Client: What is the target, and where do we start?

Consultant: The target is a Rieske domain-containing protein from Bradymonadales; domains of this family typically hold an iron-sulfur cluster. The binder is a 74-residue minibinder. Structures and outcomes alike are a model's reasonable estimates, and nothing here has been measured.

Target sequence: MAGPVVDAVRFVDVAGVDEVVEGEGKIVFVGARRLALFRDGEDVHCIENRCPHAGGFLGLGRVEGCQVRCPRHDWAFDFTTGDCLSDPRYDVRRYPVRVEGGRVLVGVAE
Starting binder: GYLSKEELRKMSAEELRRYVRELQEEARNLSSRARRYAEHAESYAEPVYETKNPELKEEAIEFLEIVIEEIANQ

Predicted structure:
């Protein structure tokens, strides 16, 4: 049975935009979800914080350009696309982001 | 010295909160990387104080191990 197209996305205020520093990840929380924010100029991107390879913490990773390297095994992820540059089977989930009134809002399914 | 994963598992929520604060204070005089790691440690431990979910506690302890390692390597 196909469900209705009522996959409601709730946007949650998680940080001030100026708390997301170019070149550093910022770990934020929506309930039990641990997510990582990354800045790319005026844009902010959000991915799952736990590396899908071995569970490292991507928000602690080293940022170079649009890539973050997981601190556990140095696997590289493009946080603007979710692509795993080290192995395409391990792409990381992205979450929608809005920047409104100086605040970063992250979209999560209800 | 610093506590092991096993010692962290034995801590009450209040003991863990105090330990995280001690790590944050120690990190204030260390590298920006160590300070950033310690700053996030409180956020990771906070759900442990508010829930009894053992998976959240284990993840927080895994995070704390990384923080402790960073601080210890200064």
């Amino acid at each position: 049975m196909a469900g209705p197209v009522v996959d409601a996305v709730r946007f949650v205020d998680v940080a001030g935009v100026d708390e997301v520093v170019e070149g550093e990840g910022k770990i934020v929380f929506v309930g039990a979800r641990r997510l990582a924010l990354f800045r790319d100029g005026e844009d902010v991107h959000c991915i799952e914080n736990r590396c899908p390879h071995a569970g490292g913490f991507l928000g602690l990773g080293r940022v170079e350009g649009c890539q973050v390297r997981c601190p556990r095994h140095d696997w590289a992820f493009d946080f603007t696309t979710g692509d795993c540059l080290s192995d395409p089977r391990y792409d990381v989930r992205r979450y929608p982001v809005r920047v409104e009134g100086g605040r970063v809002l992250v979209g999560v399914a209800e | 010295g610093y506590l092991s994963k096993e010692e962290l598992r034995k801590m009450s929520a209040e003991e863990l909160r105090r330990y995280v604060r001690e790590l944050q204070e120690e990190a204030r005089n260390l590298s920006s990387r160590a300070r950033r790691y310690a700053e996030h440690a409180e956020s990771y431990a906070e759900p442990v104080y508010e829930t009894k979910n053992p998976e959240l506690k284990e993840e927080a302890i895994e995070f704390l191990e990384i923080v402790i390692e960073e601080i210890a390597n200064q």

Client: What does the site look like?

Consultant: On the target, Ile27, Phe29, Phe57 and Leu60 offer greasy surface, Arg34 and Arg50 bring positive charge, and Glu24 sits at one edge with a negative one. Gly31 and Ala32 form a small, flat patch. The binder meets all this with its third and fourth helices. Each candidate below is compared with the reference, meaning the best design so far.

Client: Take binder position 59, on helix 4. Is the E59H variant an improvement over the reference?

Consultant: No, it's a large step backward in the predictions, and the starting design stays the reference. Glu59 forms salt bridges with the target's Arg34 and Arg50 and also touches Phe57. With His59 the model finds no pose it trusts. The likely reason is the lost negative charge between two arginines.

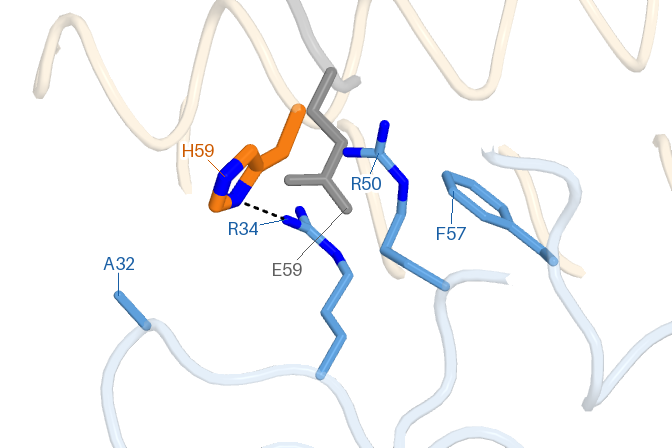
E59H on the binder, old side chain gray and new one orange, with target residues Ala32, Arg34, Arg50 and Phe57 in blue. These views use one predicted model apiece and draw its polar contacts as dashes; only those that persist from model to model count as bonds in the text.

Client: The next candidate pairs S43D on helix 3 with L56F on helix 4. Is binding preserved?

Consultant: Yes, essentially preserved, as predicted, so the reference is unchanged. Asp43 rests against the target's Phe29 just as Ser43 did, while Phe56 gains a contact with Arg34 that Leu56 hardly made. Against that, the binder's Glu59 loses its salt bridge with Arg50. Gains and losses may roughly cancel, though the pair can't be separated.

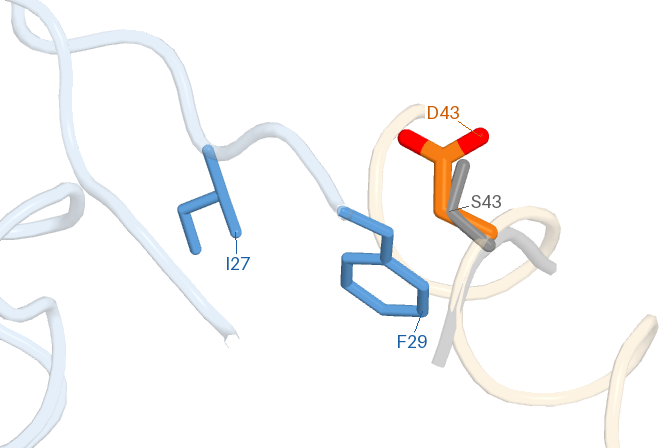
S43D on the binder, beside target residues Ile27 and Phe29.

Client: Now Y37F on helix 3 together with E59K on helix 4. Which binds more tightly, this candidate or the reference?

Consultant: The reference does, by a wide margin in the predictions, and it stays in place. Tyr37 contacts the target's Leu60 and hydrogen-bonds to its backbone; Glu59 holds the two arginines. The model has no reliable pose for the double mutant. Lys59 would put positive charge next to positive charge, a plausible cause, but this candidate alone can't clear Y37F.

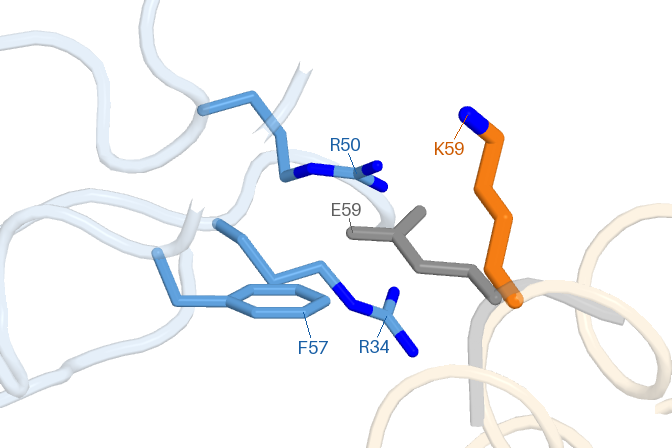
E59K on the binder, laid onto the reference's pose, with target residues Arg34, Arg50 and Phe57.

Client: Would P47A on helix 3 plus F63M on helix 4 hurt how the binder holds the target?

Consultant: No, it should help, and by a large predicted margin; both mutations carry forward into a new reference. Pro47 had no steady contact, whereas Ala47 meets the target's Phe29. Met63 keeps Phe57 and Leu60 but gives up Ile27. Elsewhere, the binder's Thr51 reaches Gly31 and Leu56 reaches Arg34, while Arg36 and Tyr37 each lose a hydrogen bond to the target's backbone. With losses alongside gains, the contacts don't fully explain the size of the benefit, nor which mutation earns it.

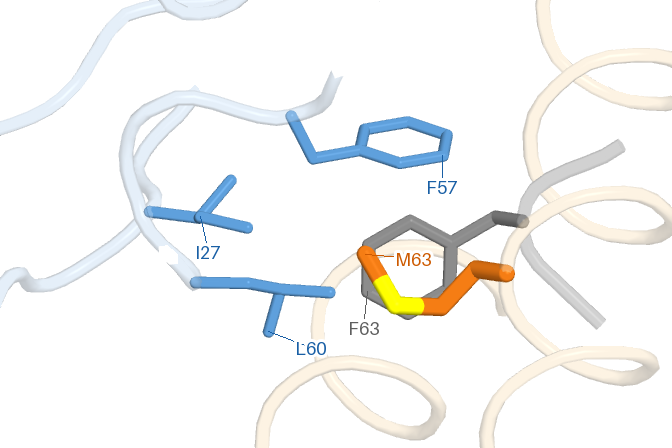
F63M on the binder, with target residues Ile27, Phe57 and Leu60.

Client: Position 56 on helix 4 again, this time L56V. Is it an improvement over the new reference?

Consultant: Yes, a plain predicted improvement, and it is carried forward. Leu56 touches the target's Phe29, Ala32 and Arg34; Val56 keeps only Ala32. A smaller side chain may simply fit better against that small residue, but fewer contacts with a better result is not something the contact list explains.

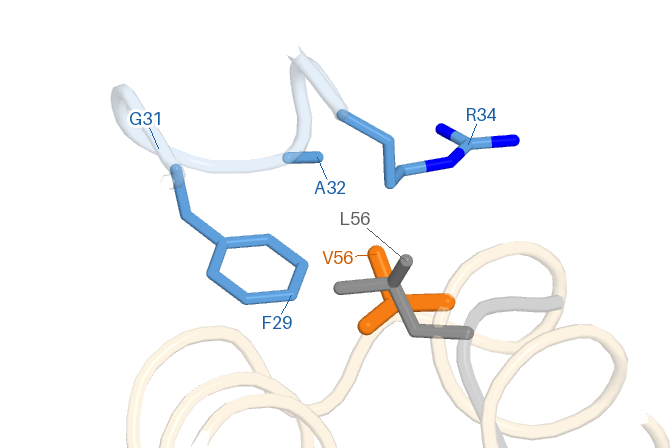
L56V on the binder, with target residues Phe29, Gly31, Ala32 and Arg34.

Client: Next door on helix 4, consider E55D. Is binding preserved?

Consultant: Yes, essentially preserved in the predictions, and the reference stands. Glu55 only grazes the target's Arg34, and Asp55 does the same. The binder's His40 loses its contact with Lys26, apparently at little cost. The shorter side chain keeps the negative charge, which probably explains the small effect.

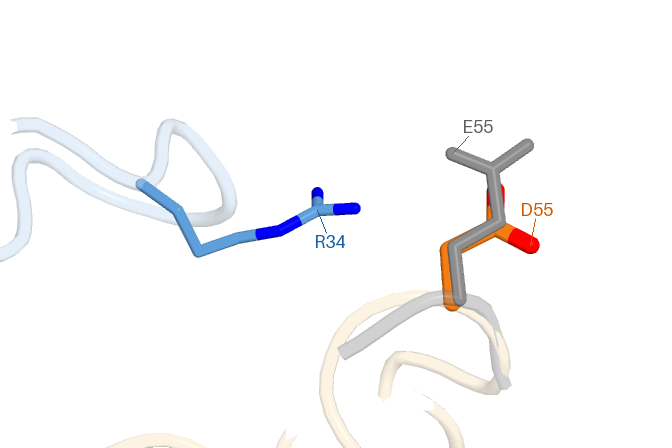
E55D on the binder, near target residue Arg34.

Client: At the other edge, on helix 3, there is R36K. Which binds more tightly?

Consultant: Neither; the two look equivalent in the predictions, so the reference is kept. Arg36 pairs with the target's Glu24 and hydrogen-bonds to the backbone of Gly25 and Gly59. Lys36 keeps the salt bridge but loses those hydrogen bonds. Holding on to the positive charge may be what matters most here.

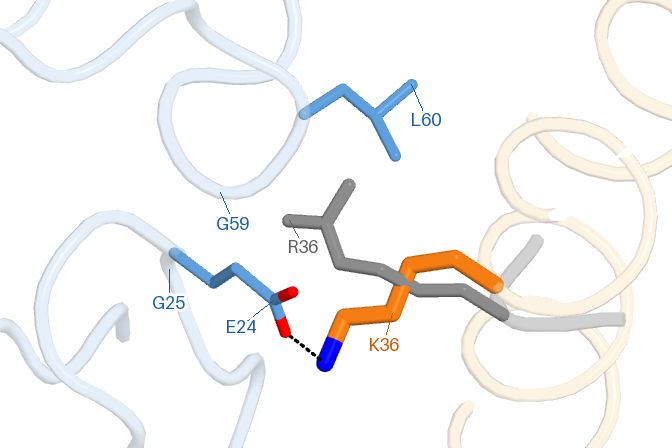
R36K on the binder, with target residues Glu24, Gly25, Gly59 and Leu60.

Client: Would V56E, at the helix 4 position that now holds valine, hurt binding?

Consultant: Yes, it's predicted to hurt badly, and Val56 stays. Val56 sits against the target's Ala32; for Glu56 the model offers no dependable pose. A charged side chain probably suits that small nonpolar neighbor poorly, even with Arg34 nearby.

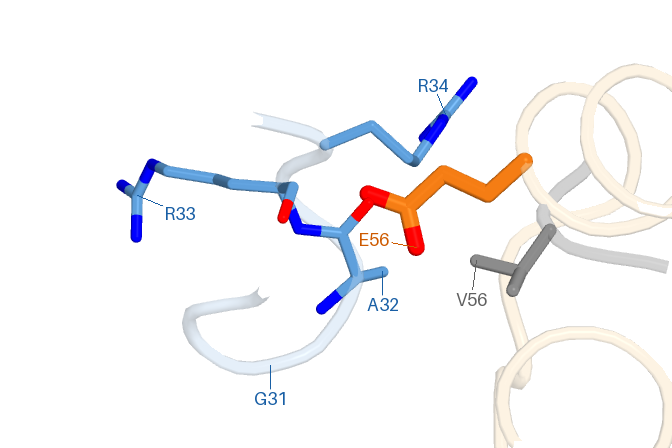
V56E on the binder, laid onto the reference's pose, with target residues Gly31, Ala32, Arg33 and Arg34.

Client: V20A is on helix 2, away from the interface. Is it an improvement?

Consultant: Yes, a plain improvement in the predictions, and it joins the reference. Neither Val20 nor Ala20 has a steady contact with the target. The visible changes are elsewhere on the binder: Thr51 now also meets Ala32, and Val56 meets Arg34. The effect must be indirect, perhaps a small shift in how the helices pack, but the contacts don't show the cause.

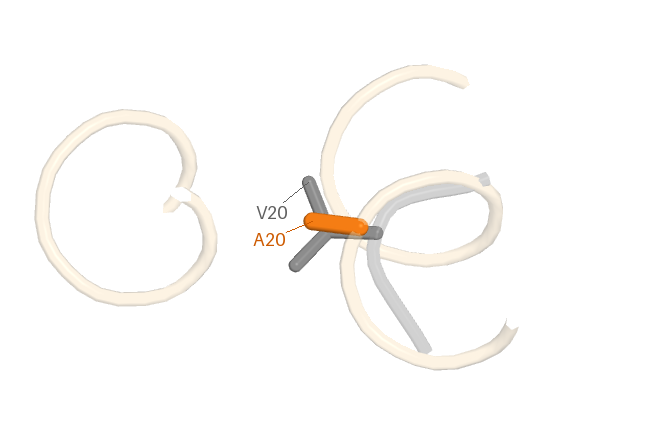
V20A on the binder's helix 2, with no target residue close enough to be drawn.

Client: Back on helix 3, what about R36F? Is binding preserved?

Consultant: No, it's sharply reduced in the predictions, and Arg36 is retained. In the reference, Arg36 has its salt bridge with the target's Glu24 and its hydrogen bonds to the backbone of Gly25 and Gly59. The model can't place Phe36 with confidence. Unlike lysine, phenylalanine has no charge to offer Glu24, which fits both results at this position.

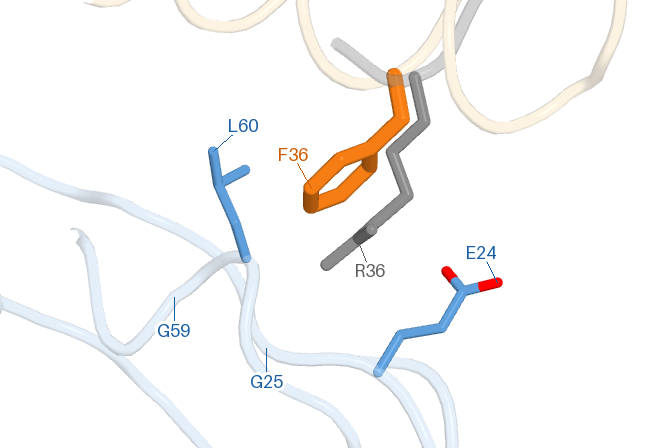
R36F on the binder, laid onto the reference's pose, with target residues Glu24, Gly25, Gly59 and Leu60.

Client: On helix 4, compare E62K with the reference. Which binds more tightly?

Consultant: The reference does, by a large predicted margin, so Glu62 remains. It forms a salt bridge with the target's Arg50. Lys62 reverses the charge and would likely repel that arginine; no trustworthy pose emerges.

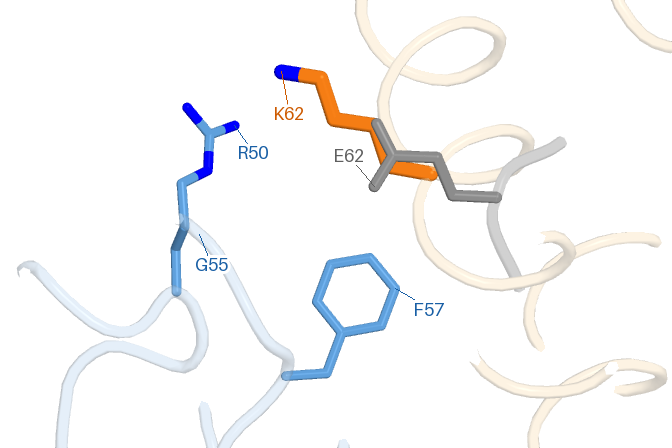
E62K on the binder, with target residues Arg50, Gly55 and Phe57.

Client: Would combining Y44F on helix 3 with E59R on helix 4 hurt?

Consultant: Yes, it's predicted to hurt severely, and neither mutation is kept. Tyr44 lies against the target's Ile27, Phe29, Arg34 and Phe57 and hydrogen-bonds to Asn49; Glu59 still pairs with Arg34 and Arg50. The double mutant has no pose worth reading. Arg59 would set like charges together, a likely problem, while the cost of losing Tyr44's hydroxyl stays unknown.

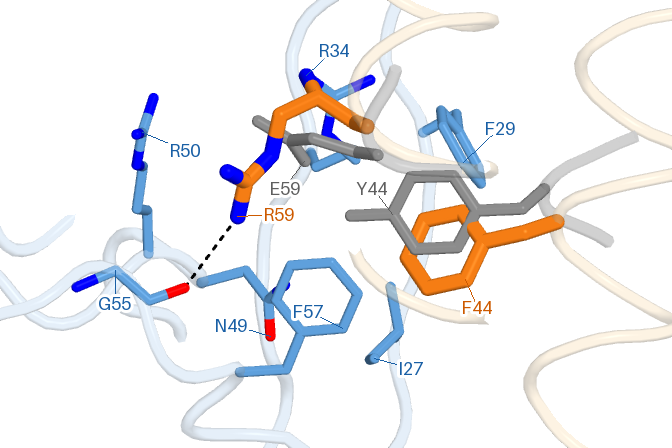
Y44F and E59R on the binder, with target residues including Phe29, Arg34, Asn49 and Arg50.

Client: Now Y37F by itself. Is it an improvement?

Consultant: No, it's on par in the predictions, and the reference doesn't change. Tyr37 touches the target's Leu60, and Phe37 does too. Both are aromatic, and in this reference the tyrosine was no longer making its hydrogen bond. That makes E59K the likelier culprit in the earlier pair, although the reference has changed since then.

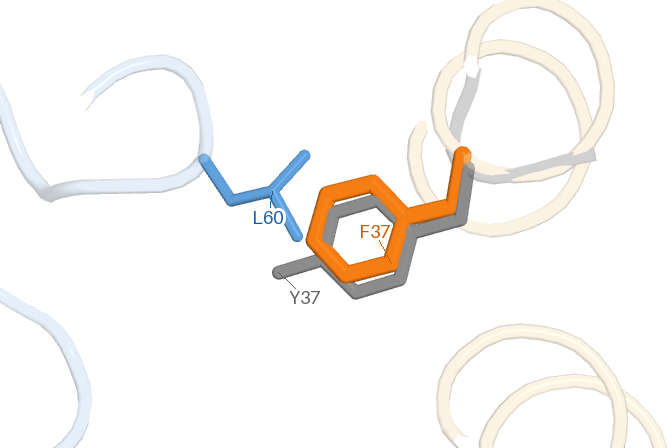
Y37F on the binder, beside target residue Leu60.

Client: Y44M and T51L are both on helix 3. Is binding preserved with the two together?

Consultant: No, it's greatly reduced in the predictions, and both original residues stay. Tyr44 has the broad contacts described above, and Thr51 sits on the target's Gly31 and Ala32. The model gives no confident placement for either replacement. Met44 can't supply the aromatic ring or the hydroxyl, and Leu51 is bulkier on a tight patch; either could be responsible.

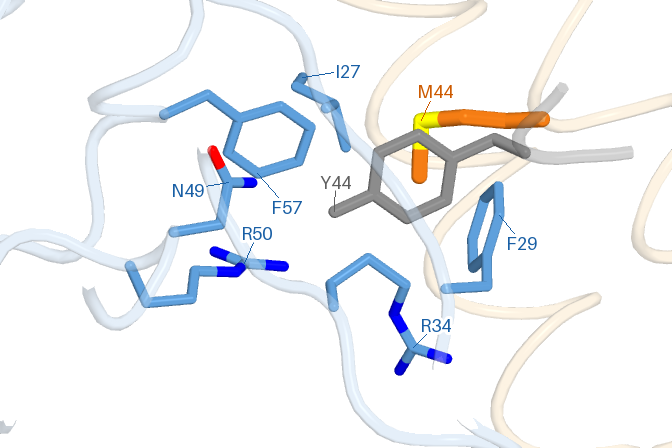
Y44M on the binder, with target residues Ile27, Phe29, Arg34, Asn49, Arg50 and Phe57.

Client: Compare E59A with the reference. Which binds more tightly?

Consultant: The reference does, again by a large predicted margin, and Glu59 stays. Ala59 brings no charge to repel anything, yet the trusted pose is lost all the same. That suggests the negative charge facing the target's Arg34 and Arg50 is itself needed.

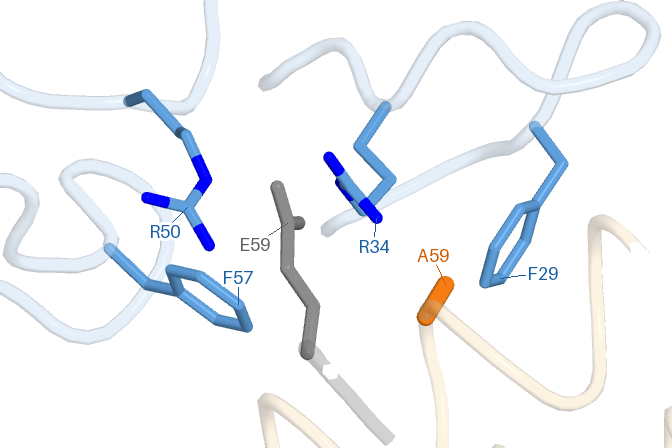
E59A on the binder, with target residues Phe29, Arg34, Arg50 and Phe57.

Client: Would Y44D on helix 3 with E55K on helix 4 hurt?

Consultant: Yes, it's predicted to hurt a great deal, and the reference holds. This time the contacts can be read. Asp44 keeps the target's Phe29 and gains a salt bridge with Arg34, but loses Ile27, Phe57 and the hydrogen bond to Asn49. Lys55 trades Glu55's salt bridge with Arg34 for contact with Ala32, and Thr51 loses Gly31 and Ala32. One new salt bridge probably doesn't replace a broad aromatic contact, though E55K may share the blame.

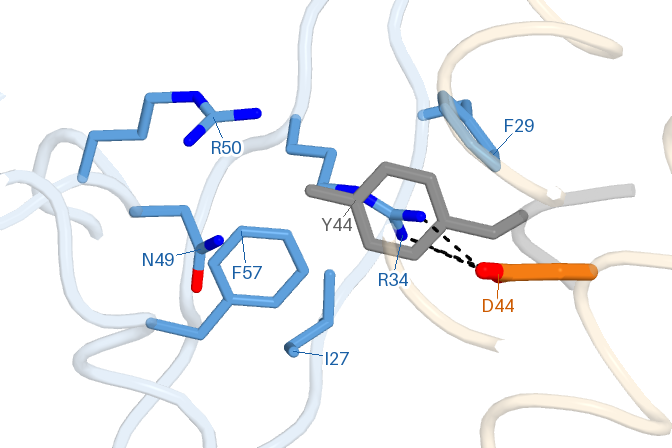
Y44D on the binder, with target residues Ile27, Phe29, Arg34, Asn49, Arg50 and Phe57.

Client: So which design comes out on top?

Consultant: The one carrying P47A, F63M, L56V and V20A, predicted to be far better than the start.

Final binder: GYLSKEELRKMSAEELRRYARELQEEARNLSSRARRYAEHAESYAEAVYETKNPEVKEEAIEMLEIVIEEIANQ

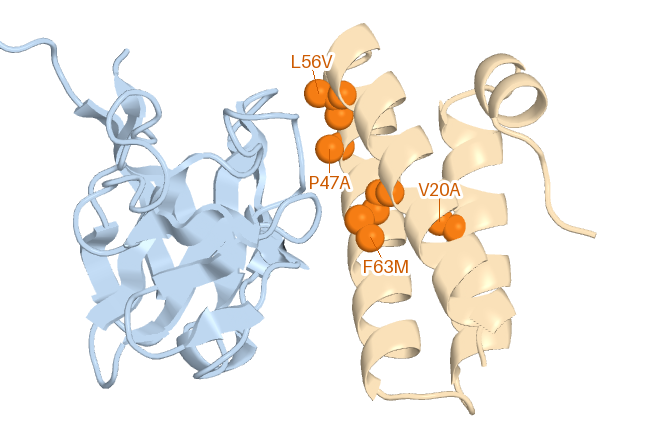
The whole complex, target pale blue and binder pale orange, with the side chains that differ from the start as orange spheres.

Client: What does this target want from a binder?

Consultant: The predictions favor negative charge facing the target's Arg34 and Arg50. Glu59 is the clearest case: histidine and alanine each fail alone, and lysine and arginine fail in pairs. Glu62 should not become lysine. At position 55, aspartate is tolerated; lysine was seen only alongside Y44D, so its own cost is uncertain.

Position 36 wants a positive charge for Glu24: arginine or lysine, not phenylalanine. Position 37 accepts either tyrosine or phenylalanine against Leu60. Tyr44 looks worth keeping for its wide contact with Ile27, Phe29, Arg34 and Phe57, but every replacement there came with a second mutation.

Near Ala32, position 56 favors a modest nonpolar side chain such as valine and rejects glutamate; phenylalanine was neutral, in a pair and in the earlier background. Keeping Thr51 is the cautious choice, since leucine was tried only with Y44M. Ala47 and Met63 work well together against Phe29, Phe57 and Leu60, with the credit unassigned. And V20A is a reminder that a residue far from the target can still matter, even when the contacts don't say why.